Antibody Fv variants against Ruminococcus ferrous iron transport protein A

The target was ferrous iron transport protein A from Ruminococcus: MPSEKPVRPLHTLAYGETAVITSMYLHGAIRQRLQDLGWITGTAVRCLHTAGGGDPTAYAVRGGVVALRKCDAKMILVQ

The starting Fv, with heavy (H:) and light (L:) chains each numbered sequentially, was: VH: EVQLVESGGGLVKPGGSLRLSCAASGFTFSNSVMHWVRQTPEKRLEWVATIVSGGDLKYFPDSVKGRFTISRDNAKNSLYLQMNSLRAEDTAVYYCARQRYIYRDSTVLTRLVWGQGTTVTVSS VL: DIVMTQTPLSLSVTPGQPASISCKSSQRDLKYKENVYPNWYLQKPGQSPQLLIYYTSNRESGVPDRFSGSGSGTDFTLKISRVEAEDVGVYYCMQPDYLPFTFGGGTKVEIK

This is the structural model for those sequences.
Amino acid sequence: MPSEKPVRPLHTLAYGETAVITSMYLHGAIRQRLQDLGWITGTAVRCLHTAGGGDPTAYAVRGGVVALRKCDAKMILVQ
Amino acid sequence: EVQLVESGGGLVKPGGSLRLSCAASGFTFSNSVMHWVRQTPEKRLEWVATIVSGGDLKYFPDSVKGRFTISRDNAKNSLYLQMNSLRAEDTAVYYCARQRYIYRDSTVLTRLVWGQGTTVTVSS
Amino acid sequence: DIVMTQTPLSLSVTPGQPASISCKSSQRDLKYKENVYPNWYLQKPGQSPQLLIYYTSNRESGVPDRFSGSGSGTDFTLKISRVEAEDVGVYYCMQPDYLPFTFGGGTKVEIK
Repeated sequence: MPSEKPVRPLHTLAYGETAVITSMYLHGAIRQRLQDLGWITGTAVRCLHTAGGGDPTAYAVRGGVVALRKCDAKMILVQ
Repeated sequence: EVQLVESGGGLVKPGGSLRLSCAASGFTFSNSVMHWVRQTPEKRLEWVATIVSGGDLKYFPDSVKGRFTISRDNAKNSLYLQMNSLRAEDTAVYYCARQRYIYRDSTVLTRLVWGQGTTVTVSS
Repeated sequence: DIVMTQTPLSLSVTPGQPASISCKSSQRDLKYKENVYPNWYLQKPGQSPQLLIYYTSNRESGVPDRFSGSGSGTDFTLKISRVEAEDVGVYYCMQPDYLPFTFGGGTKVEIK
């Protein structure tokens, strides 16, 4: 569904919030790993929880869970 | 009708500063990722800055990092580029650009749409 | 950085004849694929660049169907099936997929 929502970095998703990946500016090994796990543009991602120190944050895509530090999550835009 | 109108260009000496503005209309500016792109006198196109919709994250190429900053005022539908420590190689036409996404089935299609440009000349 | 290499640098075309422009993206890291999905722009004389094609092959609204884009991975082509006088200008490919965003060097198309 086309979104009227702002395009923003992944790390700004609230607990339980779902958004669609629009851009992925990571490169190298981390990018390849995420893409292998189904992290591609057009795919939904949901914010699950943040570790007690506020970083990293767990995200779900296609039933798989990945923890990302803010430095990586901010390179992924969602809507 | 979508419009992006740049202003603030001019002649400036090396080491000087200049602030460019872009007035946006015809779309929800506050939801959009915005960019600045420049075209040199040799007609090369170079990306120079990106800002996310909330303004809290900005990206720059190495060529301008530390010298340029990008900002936005969502209440005024306005985008800005602050250029400091200007060099002769910064001479260019500067374009405001909107990044737009089109959703098709399971794919997000990315495109970039441009304004009219404002000319910056850095010369002694 | 992903380098976008356009060929040819210039193209002189008889009206009504086809034209073809190549754009190739470099690999920053040979270990990991870096596929791009380019935009193509036309800058007519005295104008700003205008979007023709996005995401490799999709025509922007209002662009005549004589323009087509194709390719995959790192090799891309813009074709004009029949060049018209209004098609003169400089064509650019651009990848919006990786930072920094990068452009091809441009291809000047003119009528002979």

All structures and outcomes described here were predicted by computation, and none was measured in an experiment.

The first mutant carried H:V108→L in CDR-H3, where the valine rested against T22, T41 and G42 of the target. It ranked far lower than the starting design, which remained the baseline. The calculation could not place the mutant reliably on the target, so there were no new contacts to inspect. Leucine reaches one carbon farther than valine and branches later, and it may have fitted poorly where this target strand and loop meet.

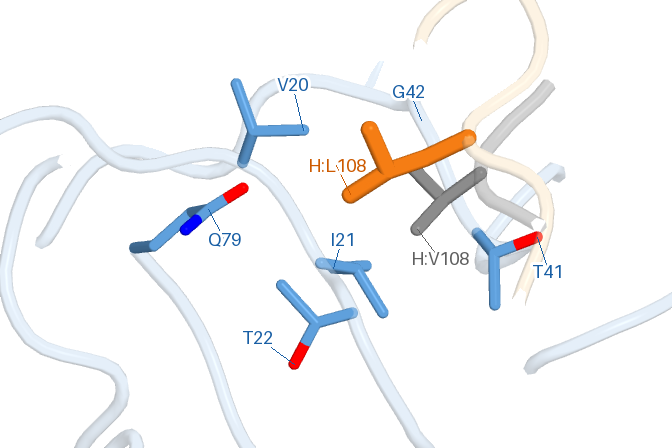
H:V108→L is shown near target T22, T41 and G42, with the old side chain in gray, the new one in orange and target residues in blue. These views use one predicted model apiece and draw its polar contacts as dashes; the text counts only contacts that most of the models share.

The next mutant combined H:N31→M in CDR-H1 with H:S53→W in CDR-H2. Both old residues lay along the target's N-terminal loop: the asparagine hydrogen-bonded to the E4 backbone and touched K5 and P6, while the serine touched P6 and hydrogen-bonded to the V7 backbone. Computed binding went down. Both positions kept their main-chain bonds to target V7, and the larger side chains lay against E4 and R8 respectively, but the two side-chain hydrogen bonds disappeared. Added surface probably did not repay the loss of those polar contacts, although the cost could not be divided between the swaps.

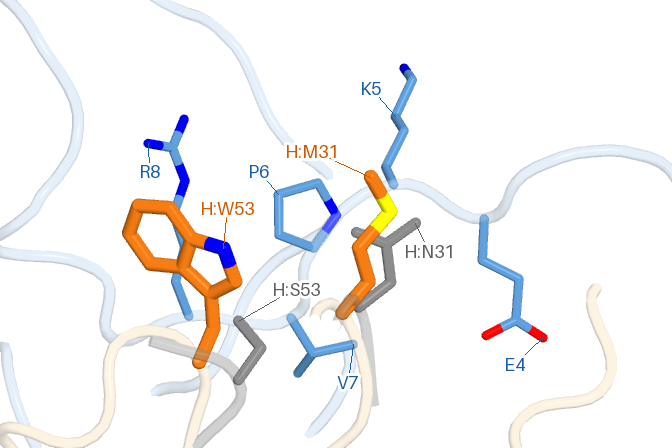
H:N31→M and H:S53→W are shown beside target E4, K5, P6, V7 and R8.

H:Q99→N shortened a CDR-H3 glutamine that hydrogen-bonded to target S23 and Y25. The calculation strongly disfavored it and gave no dependable binding geometry. Asparagine offers the same amide with one methylene fewer, which suggested that the reach or shape of the side chain mattered more than simply having an amide there.

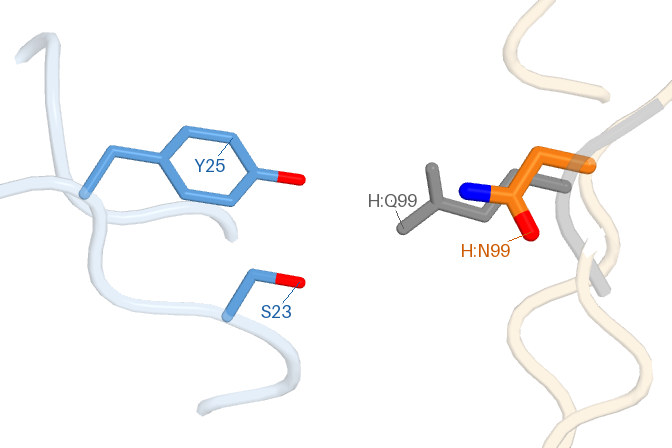
H:Q99→N is shown with target S23 and Y25.

H:N31→R replaced, by itself, the asparagine that bonded to the target's E4 backbone and lay against K5 and P6. This mutant underperformed the baseline in silico. Arginine preserved those contacts and added packing against E4. Elsewhere, H:Y101 gained a hydrogen bond to target T22, while H:V52 lost touch with target L77. The long side chain may have shifted how the heavy chain sat, but these mixed changes offered no clear explanation.

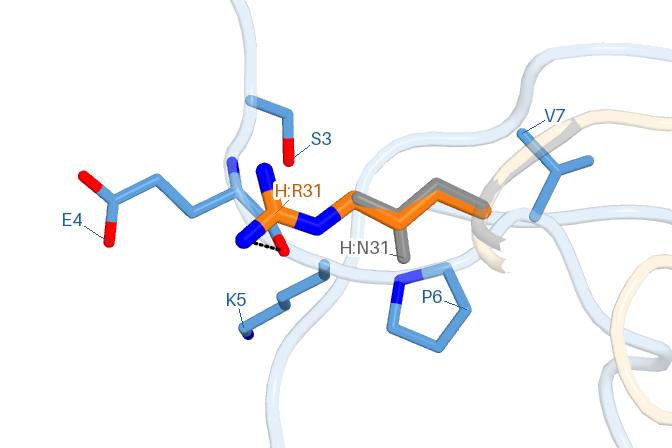
H:N31→R is shown along the target stretch from S3 to V7.

In CDR-H1, H:V33→I added one carbon to a valine that sat against target V7. Computed binding fell sharply, and no trustworthy complex emerged. Since both side chains are hydrophobic and beta-branched, a shortage of room beside V7 was the likeliest cause.

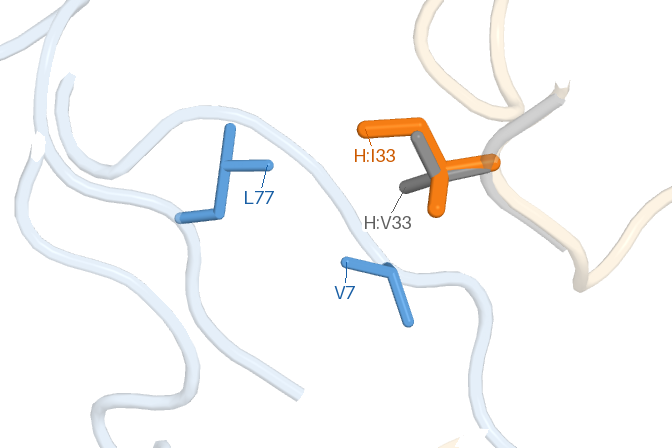
H:V33→I is overlaid on the earlier design's pose, near target V7 and L77.

H:S106→D put a negative charge at a CDR-H3 position that only grazed target T41 and G42. The mutant ranked about level with the baseline and was not kept. Aspartate still brushed T41, and H:Y101 picked up a hydrogen bond to target T22. The position seemed too peripheral for this change of charge to matter much.

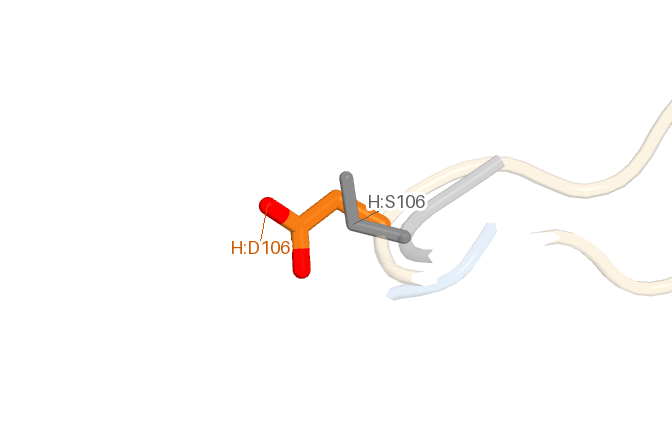
H:S106→D is shown with no target residue near enough to be drawn.

Two charges came in together with H:V33→E and H:L57→K. The valine had contacted target V7, and the CDR-H2 leucine had leaned on target P9 and K74. The pair ranked far below the baseline, and its placement on the target was uncertain. Burying glutamate beside a valine could be costly, as could bringing lysine close to another lysine, but this mutant did not separate the two effects.

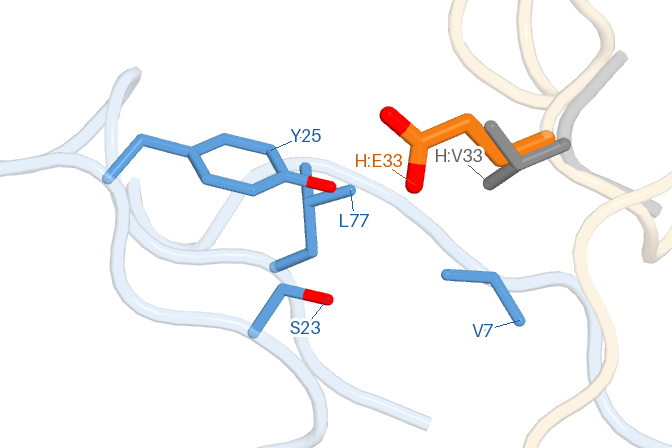
H:V33→E is overlaid on the earlier design's pose, with target V7, S23, Y25 and L77.

H:V108→Q gave a longer, polar side chain to the position that nestled against target T22, T41 and G42. It was disfavored by the calculation. Glutamine made only glancing contact with T41, while across the interface the L:D97 backbone gained a hydrogen bond to target R31. The loss of close packing probably outweighed that bond. Taken with the leucine result, this pointed to a site suited to a compact side chain.

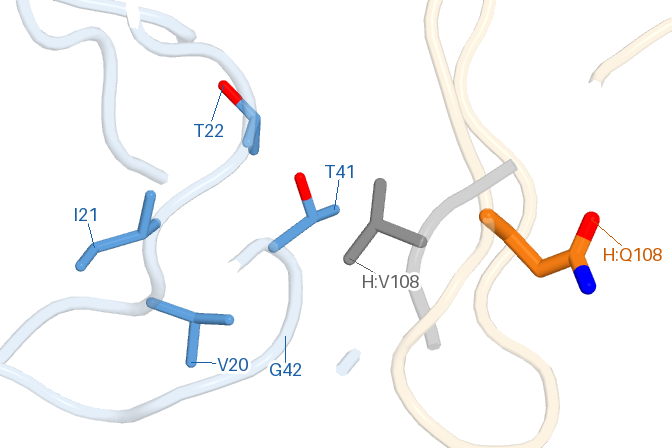
H:V108→Q is shown among target V20, I21, T22, T41 and G42.

H:S53→E exchanged the small serine that touched target P6 and bonded to the V7 backbone for an acidic residue. It underperformed by a wide margin in silico, leaving no reliable model of the complex. Glutamate is larger and, when charged, cannot donate a hydrogen bond as a hydroxyl can. Like tryptophan, it may have been ill suited to such a close approach to the target's main chain.

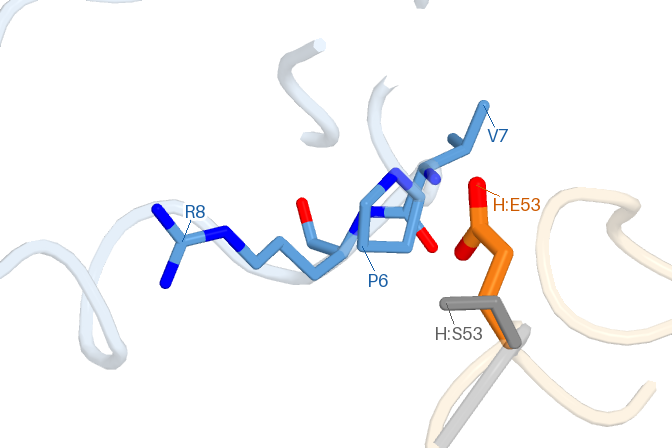
H:S53→E is overlaid on the earlier design's pose, beside target P6, V7 and R8.

H:Q99→H placed an imidazole ring where glutamine had hydrogen-bonded to target S23 and Y25. Computed binding went up, and this mutant became the baseline. Histidine made neither bond and only skimmed Y25, while H:N31 gained a hydrogen bond to the backbone of target S3. The glutamine's bonds were therefore dispensable in the model. The ring may have filled the space better than either amide, though the local contacts did not account for the gain.

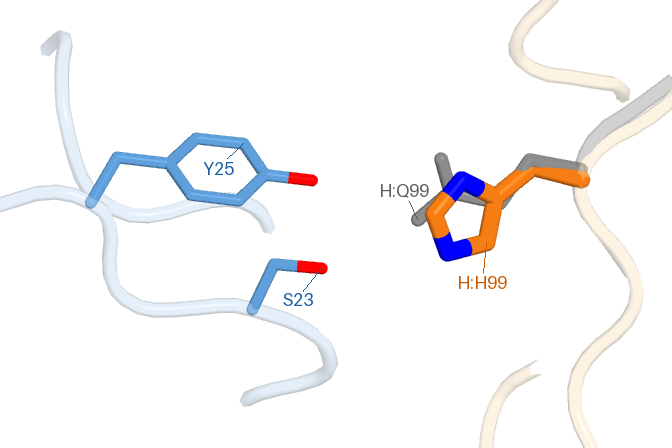
H:Q99→H is shown with target S23 and Y25.

On that background, H:N31→W replaced an asparagine that now bonded to the backbones of target S3 and E4 as well as touching K5 and P6. The mutant ranked lower. Tryptophan lay against E4, K5 and P6 and retained the main-chain bond to V7, but made neither side-chain bond. Methionine, arginine and tryptophan had now all appeared here in lower-ranked mutants, consistent with a preference for a short polar residue.

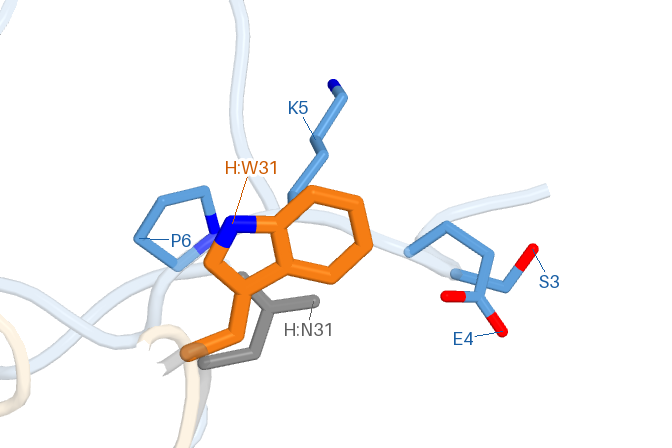
H:N31→W is shown next to target S3, E4, K5 and P6.

In CDR-L3, L:F101→T removed an aromatic ring that rested on target Y25. Computed binding dropped relative to the baseline. Threonine had no persistent contact with the target, presumably because it was too short to reach the tyrosine and replace the ring's broad hydrophobic surface.

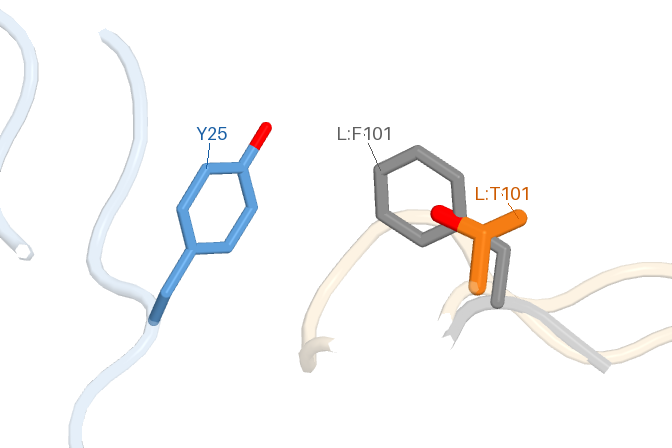
L:F101→T is shown with target Y25.

H:L57→V trimmed the CDR-H2 leucine that contacted target P9 and K74. It outperformed the baseline in silico and was carried forward alongside H:H99. Valine stayed against P9 and gave up the K74 contact. A shorter, less flexible hydrophobic residue may have met the proline without crowding the neighboring helix, although no new contact appeared to support that reading.

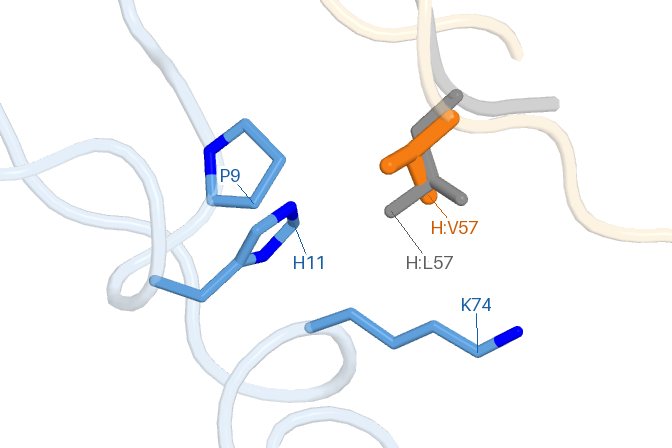
H:L57→V is shown near target P9, H11 and K74.

Another mutant paired H:T110→S in CDR-H3 with L:P96→L in CDR-L3. The threonine had no lasting target contact, and the proline only brushed target Y25. The calculation favored the pair, and both swaps joined the baseline. The new residues were themselves marginal at the interface, with serine grazing target T22 and leucine grazing Y25. However, H:T107 and the H:V108 backbone both gained hydrogen bonds to target T41, while H:N31 lost its bond to the target's E4 backbone. The benefit may have come indirectly, through a resettling of CDR-H3, and neither swap could be credited alone.

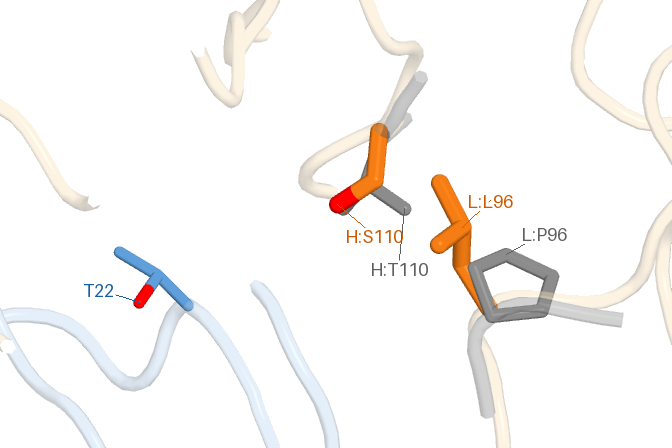
H:T110→S and L:P96→L are shown with target T22.

L:Y32→L changed a CDR-L1 tyrosine that lay across target G28, A29 and Q32, at the start of a helix. Computed binding was essentially unchanged, so the baseline stood. Leucine kept the contacts with G28 and Q32 and lost the one with A29. An aliphatic side chain apparently covered enough of this patch to stand in for the ring.

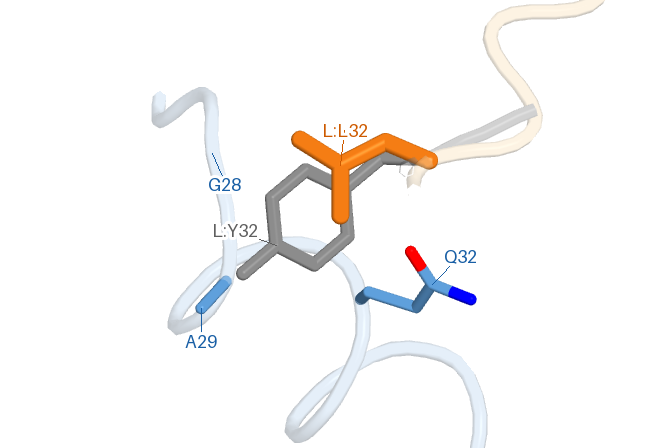
L:Y32→L is shown beside target G28, A29 and Q32.

L:E34→K reversed the charge of a CDR-L1 residue in faint contact with target H27. The calculation neither favored nor disfavored it, and it was not adopted. Lysine made no consistent contact with the target, suggesting that charge at this edge of the interface contributed little.

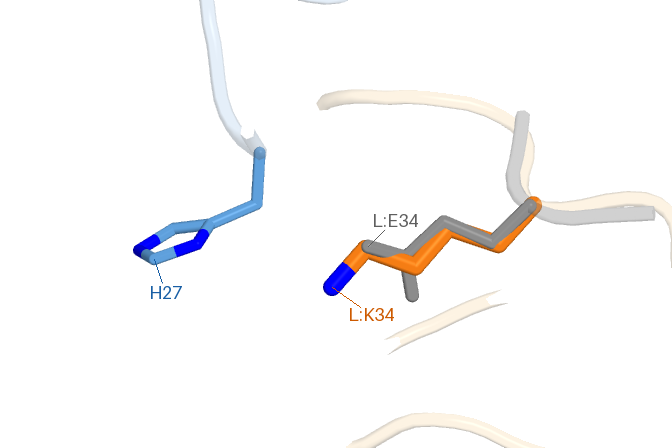
L:E34→K is shown with target H27.

The best design overall carried H:L57→V, H:Q99→H, H:T110→S and L:P96→L. It ranked far higher than the start, and its interface was predicted with confidence. Its sequence was: VH: EVQLVESGGGLVKPGGSLRLSCAASGFTFSNSVMHWVRQTPEKRLEWVATIVSGGDVKYFPDSVKGRFTISRDNAKNSLYLQMNSLRAEDTAVYYCARHRYIYRDSTVLSRLVWGQGTTVTVSS VL: DIVMTQTPLSLSVTPGQPASISCKSSQRDLKYKENVYPNWYLQKPGQSPQLLIYYTSNRESGVPDRFSGSGSGTDFTLKISRVEAEDVGVYYCMQLDYLPFTFGGGTKVEIK

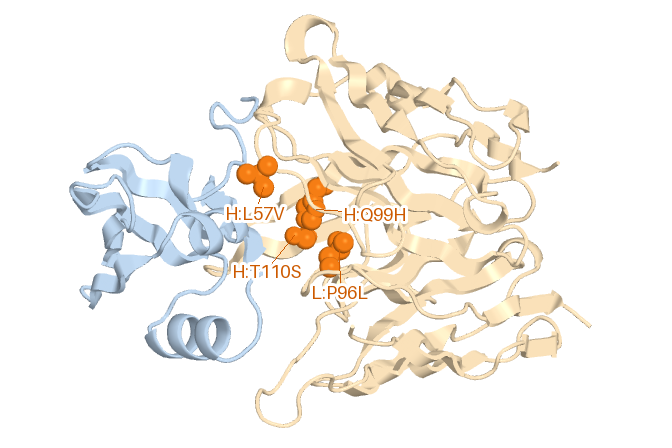
The whole final complex is shown with the target in pale blue, the binder in pale orange and the side chains that differ from the start as orange spheres.

Overall, the predictions favored small, closely fitting residues along the target's N-terminal loop. H:N31 and H:S53 supplied short polar side chains that bonded to the target backbone, while valines at H:33 and H:57 met target V7 and P9. A compact hydrophobic residue was also preferred at H:108, beside target T22 and T41. Near target Y25, the calculation favored the aromatic L:F101 over threonine, and histidine at H:99 over either amide. H:S110 and L:L96 were supported only as a pair.

Other positions carried the modelled interface but were never varied. H:V52 covered target P9 and L77, H:Y59 engaged target Y25, K74 and M75, and H:Y101 and H:Y103 spanned target V7, V20, T22 and Q79. H:T107 bonded to target T41, and L:D97, L:Y98 and L:L99 together met target Y25, H27 and R31.

The predictions argued against longer or bulkier side chains at H:31, H:33, H:53 and H:108, against asparagine at H:99, and against charging H:33 and H:57 together. They were indifferent to the swaps tried at H:106, L:32 and L:34. On this target, they favored a close fit over added bulk.